# Antibody Fv variants against a DUF4258 domain-containing protein

The starting design was an antibody Fv modelled against a DUF4258 domain-containing protein from Alphaproteobacteria. Its heavy chain (HC) lay over a target helix and the neighbouring strands, while its light chain (LC) ran along an adjoining strand.

Target sequence: MLFYSAHADAVIAARKIEKIWVEKTLAAPDWIEPDPADLTVSRAFKQIEDFGNRVLRVAYRPIGADILVITVFFDRGARR

Starting design: VH: EVQLVESGGGLVQPGGSLRLSCAASGFTSSLSAQHWVRQAPGKGLEWVASIAFLDGDTYYADSVKGRFTISADTSKNTAYLQMNSLRAEDTAVYYCARTNLVRTFEYWGQGTLVTVSS VL: DIQMTQSPSSLSASVGDRVTITCRASQSISNWLAWYQQKPGKAPKLLIYSTSSLQSGVPSRFSGSRSGTDFTLTISSLQPEDFATYYCQQYSRIPLTFGQGTKVEIK

The two are predicted to dock like this:
Amino acid sequence: MLFYSAHADAVIAARKIEKIWVEKTLAAPDWIEPDPADLTVSRAFKQIEDFGNRVLRVAYRPIGADILVITVFFDRGARR
Amino acid sequence: EVQLVESGGGLVQPGGSLRLSCAASGFTSSLSAQHWVRQAPGKGLEWVASIAFLDGDTYYADSVKGRFTISADTSKNTAYLQMNSLRAEDTAVYYCARTNLVRTFEYWGQGTLVTVSS
Amino acid sequence: DIQMTQSPSSLSASVGDRVTITCRASQSISNWLAWYQQKPGKAPKLLIYSTSSLQSGVPSRFSGSRSGTDFTLTISSLQPEDFATYYCQQYSRIPLTFGQGTKVEIK
């Protein structure tokens, strides 16, 4: 199951990010790396063709079989 | 229970074409990706292609890029692999596999054999 | 592209032995490493994901560990049903890549 924290819902709304983009990133990421500030958090990255090929970063935490979305934004510094 | 069934394998001449299908059942979520992984006789595993069911984004190994096309019919929970310009080195058992949300290959079909020979 | 170098290519061991298989990534993959078991004529079966997490239904004699880019699959007490070929696989980034495999023979 995919769940969103209250903070993730707020930033998705405030930044006008579509949840479909978050879902695409988690279903088929281009790459994944750890969050350097919190080892329980991972970052999934995907280039979003529908939004100028910008790279979306989704910070998430695995909780058993579930995924909790922590925060989301377009990361201009992300490089493969 | 989750089940993956491949079909469409067979014998084909070099330069020929073949279309594989992978029908999935027991999945309840569109937040998944389907993959093809092949294994040449007596050899190891090689990832071939992936498709995300949600948006149809596709990924290919360099060895098949431009020759193979992965597609999906989400209403049938089925992925396809169109293989064109087949070469002897494409001879393998082709497995379909399924992932959910940032996971790896949890679910595998039993494979379908593709033989490319004169 | 990330190369996965697996060793040994094969090994023989007796029932009850501790068996260790190693896999090295050519660059950092953090913990996004999986181990699969494949028996002749069968599809691969996921044993371990995220370096050390056991897949549901996998016996506790299987374990995984990491030191930097070196990863280890350990079978603490080899059983007759454990003869198989084992593969590591990185899923940190596309293209997804496997090690070459390790054949474990009992005896």

HC L31, L54 and D55 covered the helix around target E23 and K24, and HC L101 and V102 met target L26. The LC followed target D30 to P34, with LC S92 and I94 hydrogen-bonding to that backbone.

All structures and outcomes here came from computed predictions of the interface, and none was measured. Numbering is sequential along each chain, and binder residues are marked HC or LC. Each variant was made from and compared with the parent, meaning the best design up to that point.

1. HC D55->S, HC L101->F, HC R103->I and LC R93->S together were predicted to weaken binding greatly. In the parent, HC D55 formed a salt bridge with target K24, HC L101 lay against target L26 and I67, HC R103 hydrogen-bonded to the target G64 backbone, and LC R93 rested on target W31. The variant could not be placed reliably, and no single mutation could be blamed.

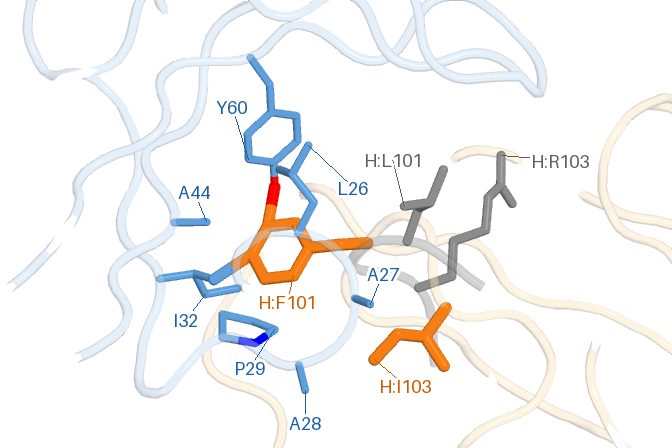
HC L101->F and R103->I near target L26, I32 and Y60, with old side chains gray, new ones orange and target residues blue. These views use one predicted model apiece and draw its polar contacts as dashes; the description keeps to bonds found in a majority of the models.

2. HC R103->H alone was predicted to weaken binding sharply. Arginine had reached the backbone of target G64, whereas histidine left the Fv without a dependable placement. A shorter, stiffer ring may have fitted poorly here, though this variant could not separate that effect from the loss of arginine.

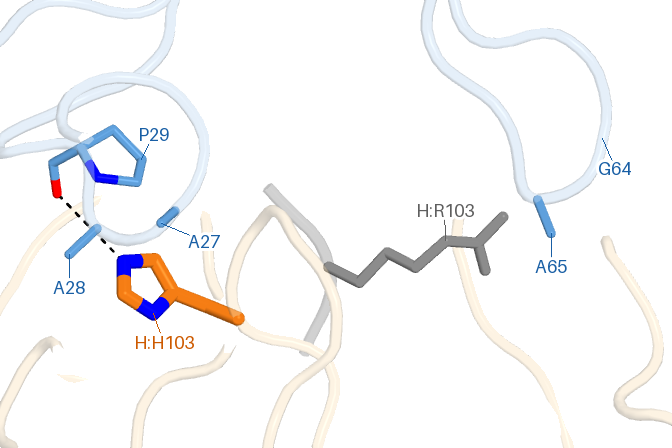
HC R103->H beside target G64 and A65.

3. LC W32->F left predicted binding about the same, and the parent was kept. The CDR-L1 tryptophan had covered target I32, E33, P34 and S42, while phenylalanine reached only target I32 and E33. A smaller aromatic ring apparently supplied the packing that mattered most on this strand.

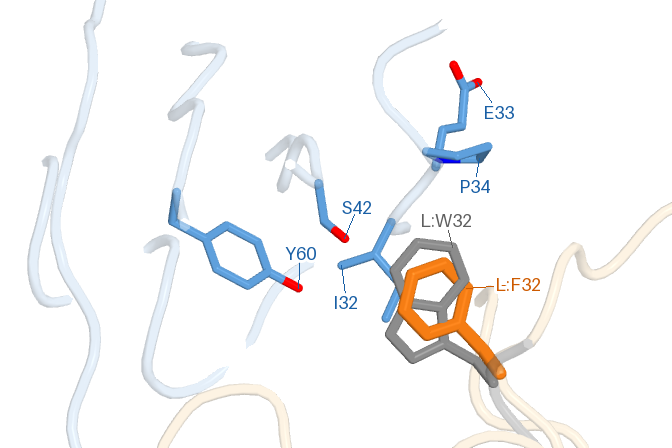
LC W32->F with target I32, E33, P34 and S42.

4. Combining HC L54->Y, HC D57->I, HC Y59->N and LC I94->V was predicted to weaken binding severely. In CDR-H2, HC L54 had rested on the helix, HC D57 had paired with target K46, and HC Y59 had hydrogen-bonded to target A28, D30 and K46. LC I94 had bonded through its backbone to target D30 and R80. Crowding at the helix or lost polar partners could have contributed, but no trustworthy structure emerged.

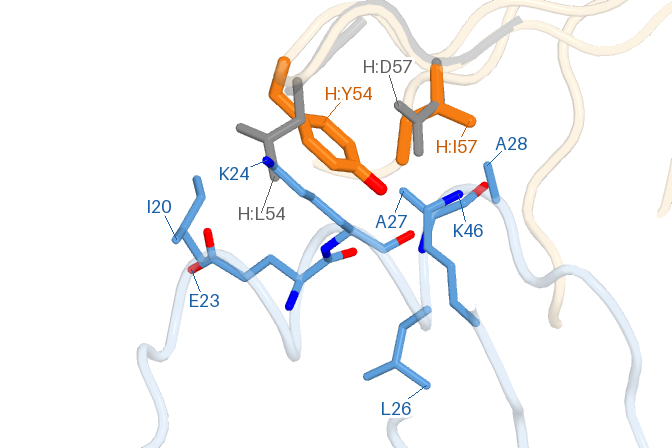
HC L54->Y and D57->I, overlaid on the parent's pose, near target I20, E23, K24 and K46.

5. Predicted binding weakened greatly with HC V102->Q. This CDR-H3 valine had sat among target L26, I32 and Y60 while its backbone bonded to that of target L26. The variant had no reliable pose, plausibly because a longer, polar amide was ill suited to such a hydrophobic site.

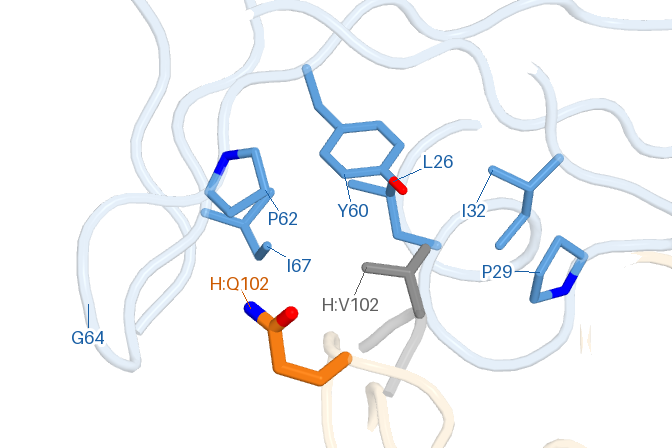
HC V102->Q, overlaid on the parent's pose, among target L26, I32 and Y60.

6. A variant carrying HC L31->R, HC R103->F, LC R93->K and LC I94->L was predicted to bind far more weakly. HC L31 in CDR-H1 had touched target L2 and E23, and the other residues had engaged target G64, W31, D30 and R80. Arginine could in principle pair with target E23, but the model was too uncertain to show this or to single out a cause.

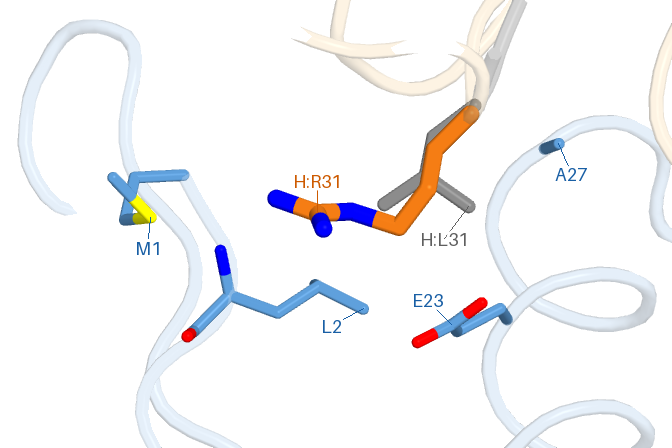
HC L31->R near target L2 and E23.

7. HC L31->F, HC L54->N, HC L101->I and LC S30->D were jointly predicted to weaken binding by a wide margin. The leucines had formed a nonpolar surface against the helix and target L2 and I67, while LC S30 had touched target P34. Changing the shape and polarity of that surface may explain why the Fv found no settled position.

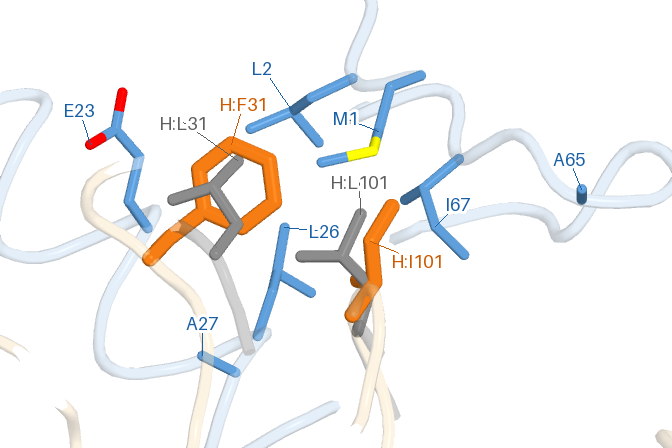
HC L101->I and L31->F with target L2, E23, L26 and I67.

8. With HC R103->Q, predicted binding was essentially unchanged, so the parent stayed. Glutamine gave up the hydrogen bond to target G64 and made no persistent contact, while HC L101 gained packing against target L2 and A27. The arginine's bond therefore seemed dispensable, suggesting that variant 2 had suffered from something particular to histidine.

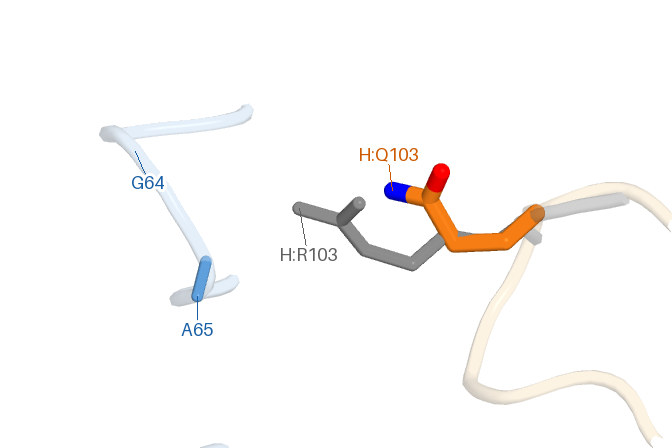
HC R103->Q beside target G64 and A65.

9. On its own, HC L101->I was predicted to weaken binding drastically. Leucine had fitted against target L26 and I67, but its isomer yielded no credible complex. Isoleucine branches closer to the backbone, so side-chain shape or CDR-H3 conformation probably mattered beyond hydrophobicity. This mutation could also have sufficed to account for variant 7.

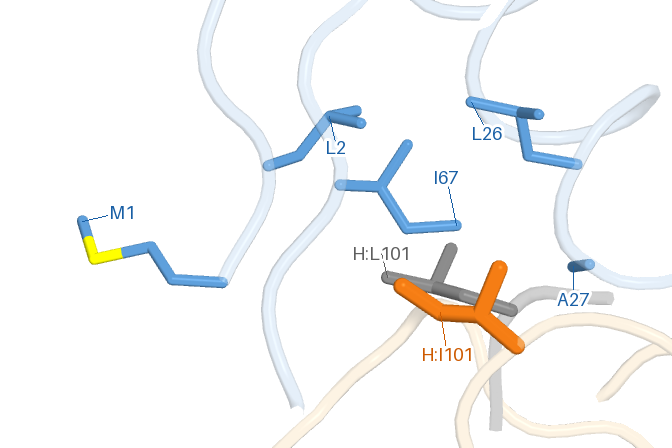
HC L101->I near target L2, L26, A27 and I67.

10. HC L54->I was predicted to strengthen binding and was carried forward. Both side chains lay against target I20, E23 and K24, so the contacts alone did not explain the gain. The earlier branch may have suited the surface formed by target I20 and the aliphatic stems of its charged neighbours. The same exchange had thus given opposite results at HC positions 54 and 101.

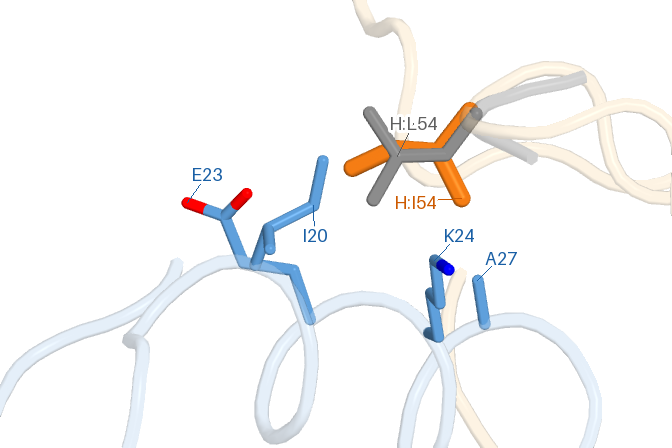
HC L54->I against target I20, E23 and K24.

11. For HC L101->G, the prediction was much weaker binding. Glycine removed the side chain that had met target L26 and I67, and the Fv's position became uncertain. Lost hydrophobic packing and a more flexible CDR-H3 were both plausible causes.

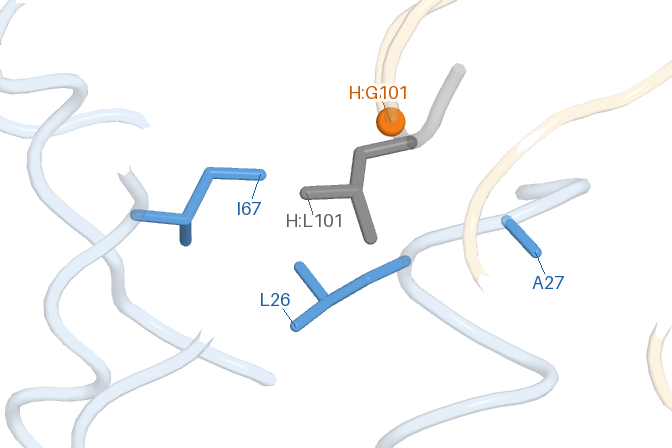
HC L101->G with target L26, A27 and I67.

12. LC S92->P was predicted to weaken binding markedly. This CDR-L3 serine had hydrogen-bonded to target I32, backbone to backbone. Proline restricts backbone angles and lacks an amide hydrogen, so it may have distorted the pairing, although no dependable structure was available to confirm that.

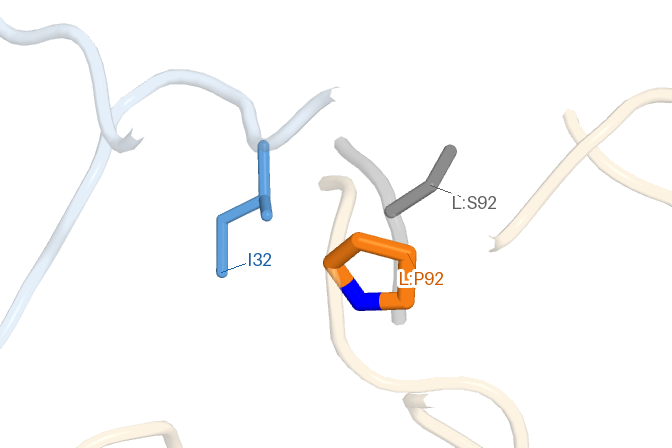
LC S92->P beside target I32.

13. Together, HC I54->H, HC L101->I, LC S92->E and LC I94->Y weakened predicted binding severely. The replaced residues had provided packing on the helix and backbone bonds to target D30 and I32, and their successors could not be located with confidence. HC L101->I had already been damaging alone, so little could be inferred about the others.

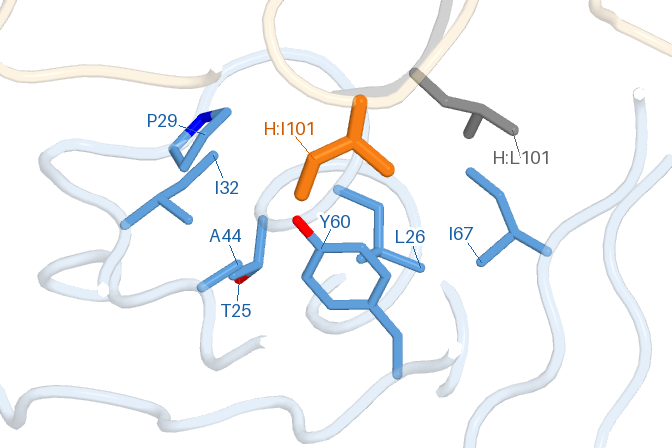
HC L101->I near target L26, Y60 and I67.

14. LC I94->R was predicted to strengthen binding, and this variant became the parent. Isoleucine had paired with the backbone of target D30. Arginine instead formed a salt bridge with that aspartate and a hydrogen bond to the target P29 backbone, keeping its own backbone bond to target R80. Elsewhere, HC V102 gained contact with target P29, and HC Y59 lost its bond to target A28. Putting a positive side chain within reach of the carboxylate probably outweighed the losses.

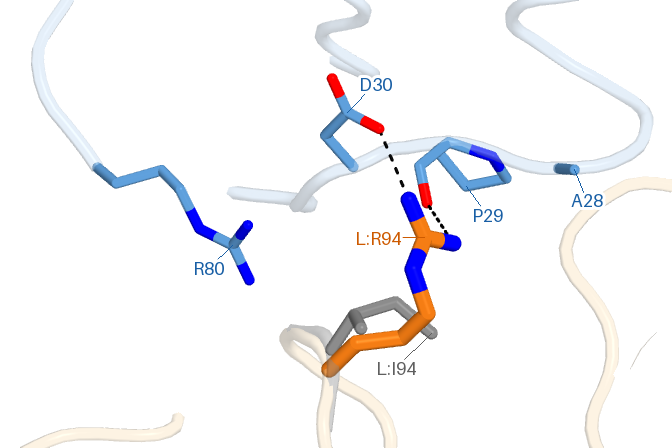
LC I94->R with target A28, P29, D30 and R80.

15. The set HC L31->V, HC R103->P, LC S92->N and LC R93->Y was predicted to weaken binding greatly. In this parent, HC R103 bonded to the backbones of target G64 and A65, HC L31 touched target L2 and E23, and LC S92 and R93 engaged target I32 and W31. Proline might have bent CDR-H3, but with no reliable model the cause remained unresolved.

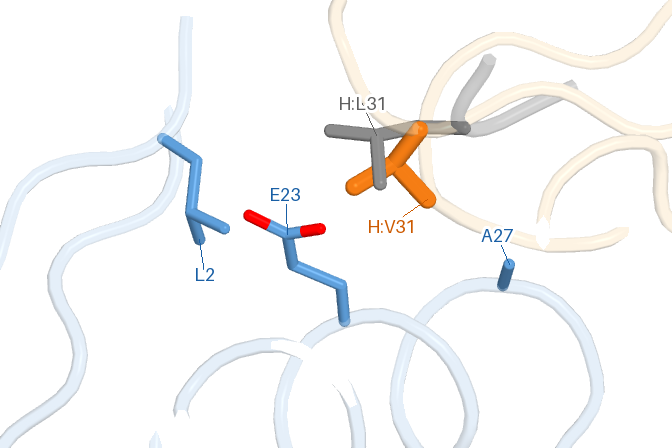
HC L31->V near target L2, E23 and A27.

16. HC A33->V, HC Y59->K, HC T99->S and LC W32->Y together were predicted to strengthen binding, and all were carried forward. HC A33 had only grazed target A27, whereas the larger valine nestled against target A28. LC Y32 kept the aromatic packing on target I32, E33 and P34 and added hydrogen bonds to target S42 and the E33 backbone, as a hydroxyl-bearing ring can. HC K59 gave up tyrosine's contacts with target A28 and K46, and neither residue at HC position 99 touched the target consistently. LC S92 and R94 gained bonds to the backbones of target I32 and D30, respectively, while HC V102 lost contact with target P29. The new packing and bonds may have helped, but no mutation was tested alone.

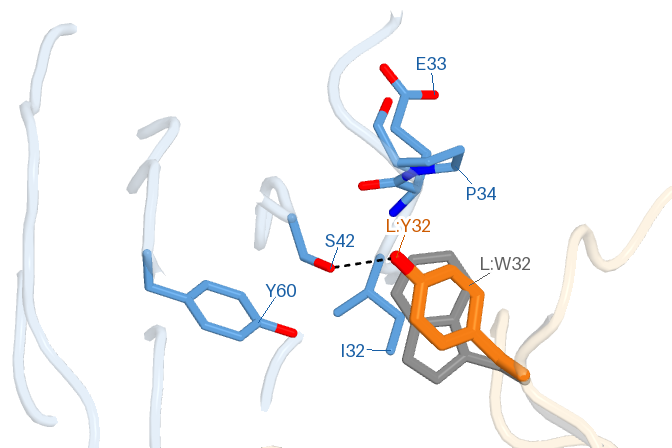
LC W32->Y with target I32, E33, P34 and S42.

17. LC S92->P, made in the new parent, was predicted to weaken binding sharply and was not kept. Serine's hydrogen bonds to the target I32 backbone disappeared, and proline merely brushed target W31 and I32. LC Y91 also lost contact with target I32, LC R94 its bond to target P29, and HC L31 its packing on target L2, while HC D57 came near the like-charged target D30. New packing of HC V102 on target I32 and LC Y32 on target S42 did not compensate. The backbone pairing thus appeared to help align the wider interface.

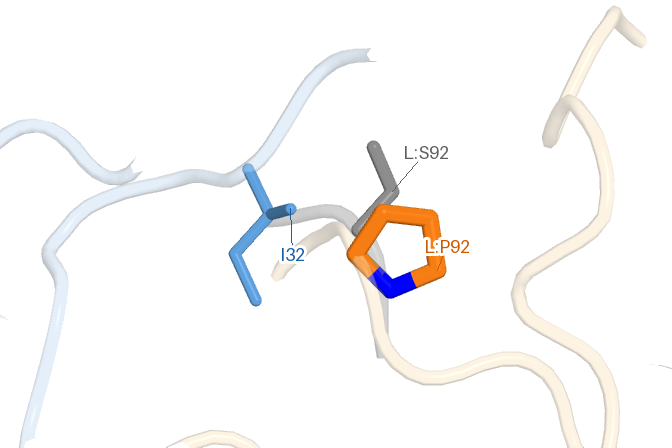
LC S92->P next to target I32.

The best design was variant 16, which was predicted to bind far more strongly than the starting design and had a confidently modelled interface. It carried HC A33->V, L54->I, Y59->K and T99->S, with LC W32->Y and I94->R.

Final design: VH: EVQLVESGGGLVQPGGSLRLSCAASGFTSSLSVQHWVRQAPGKGLEWVASIAFIDGDTKYADSVKGRFTISADTSKNTAYLQMNSLRAEDTAVYYCARSNLVRTFEYWGQGTLVTVSS VL: DIQMTQSPSSLSASVGDRVTITCRASQSISNYLAWYQQKPGKAPKLLIYSTSSLQSGVPSRFSGSRSGTDFTLTISSLQPEDFATYYCQQYSRRPLTFGQGTKVEIK

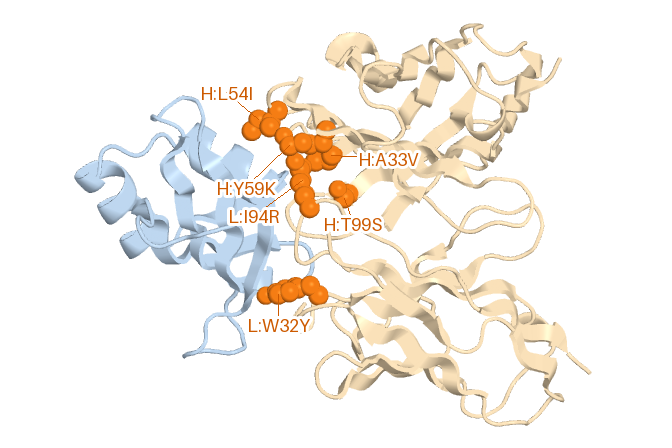
The whole final complex, with the target pale blue, the binder pale orange and side chains that differ from the start as orange spheres.

Against this target, the predictions favored closely fitted aliphatic side chains on and beside the helix. These were leucine at HC 101 against target L26 and I67, valine at HC 102 against target L26 and Y60, and isoleucine at HC 54 against target I20, E23 and K24. HC L31 and V33 extended that surface, and HC D55 and D57 paired with target K24 and K46, although their individual contributions were not isolated.

Along the strand, the predictions favored serine at LC 92, with its backbone bonded to target I32, and arginine at LC 94 near target P29 and D30. An aromatic ring suited LC 32, where phenylalanine matched tryptophan and tyrosine belonged to the best combination. They argued against proline at LC 92, isoleucine or glycine at HC 101, glutamine at HC 102, and histidine at HC 103, a position that accepted either arginine or glutamine.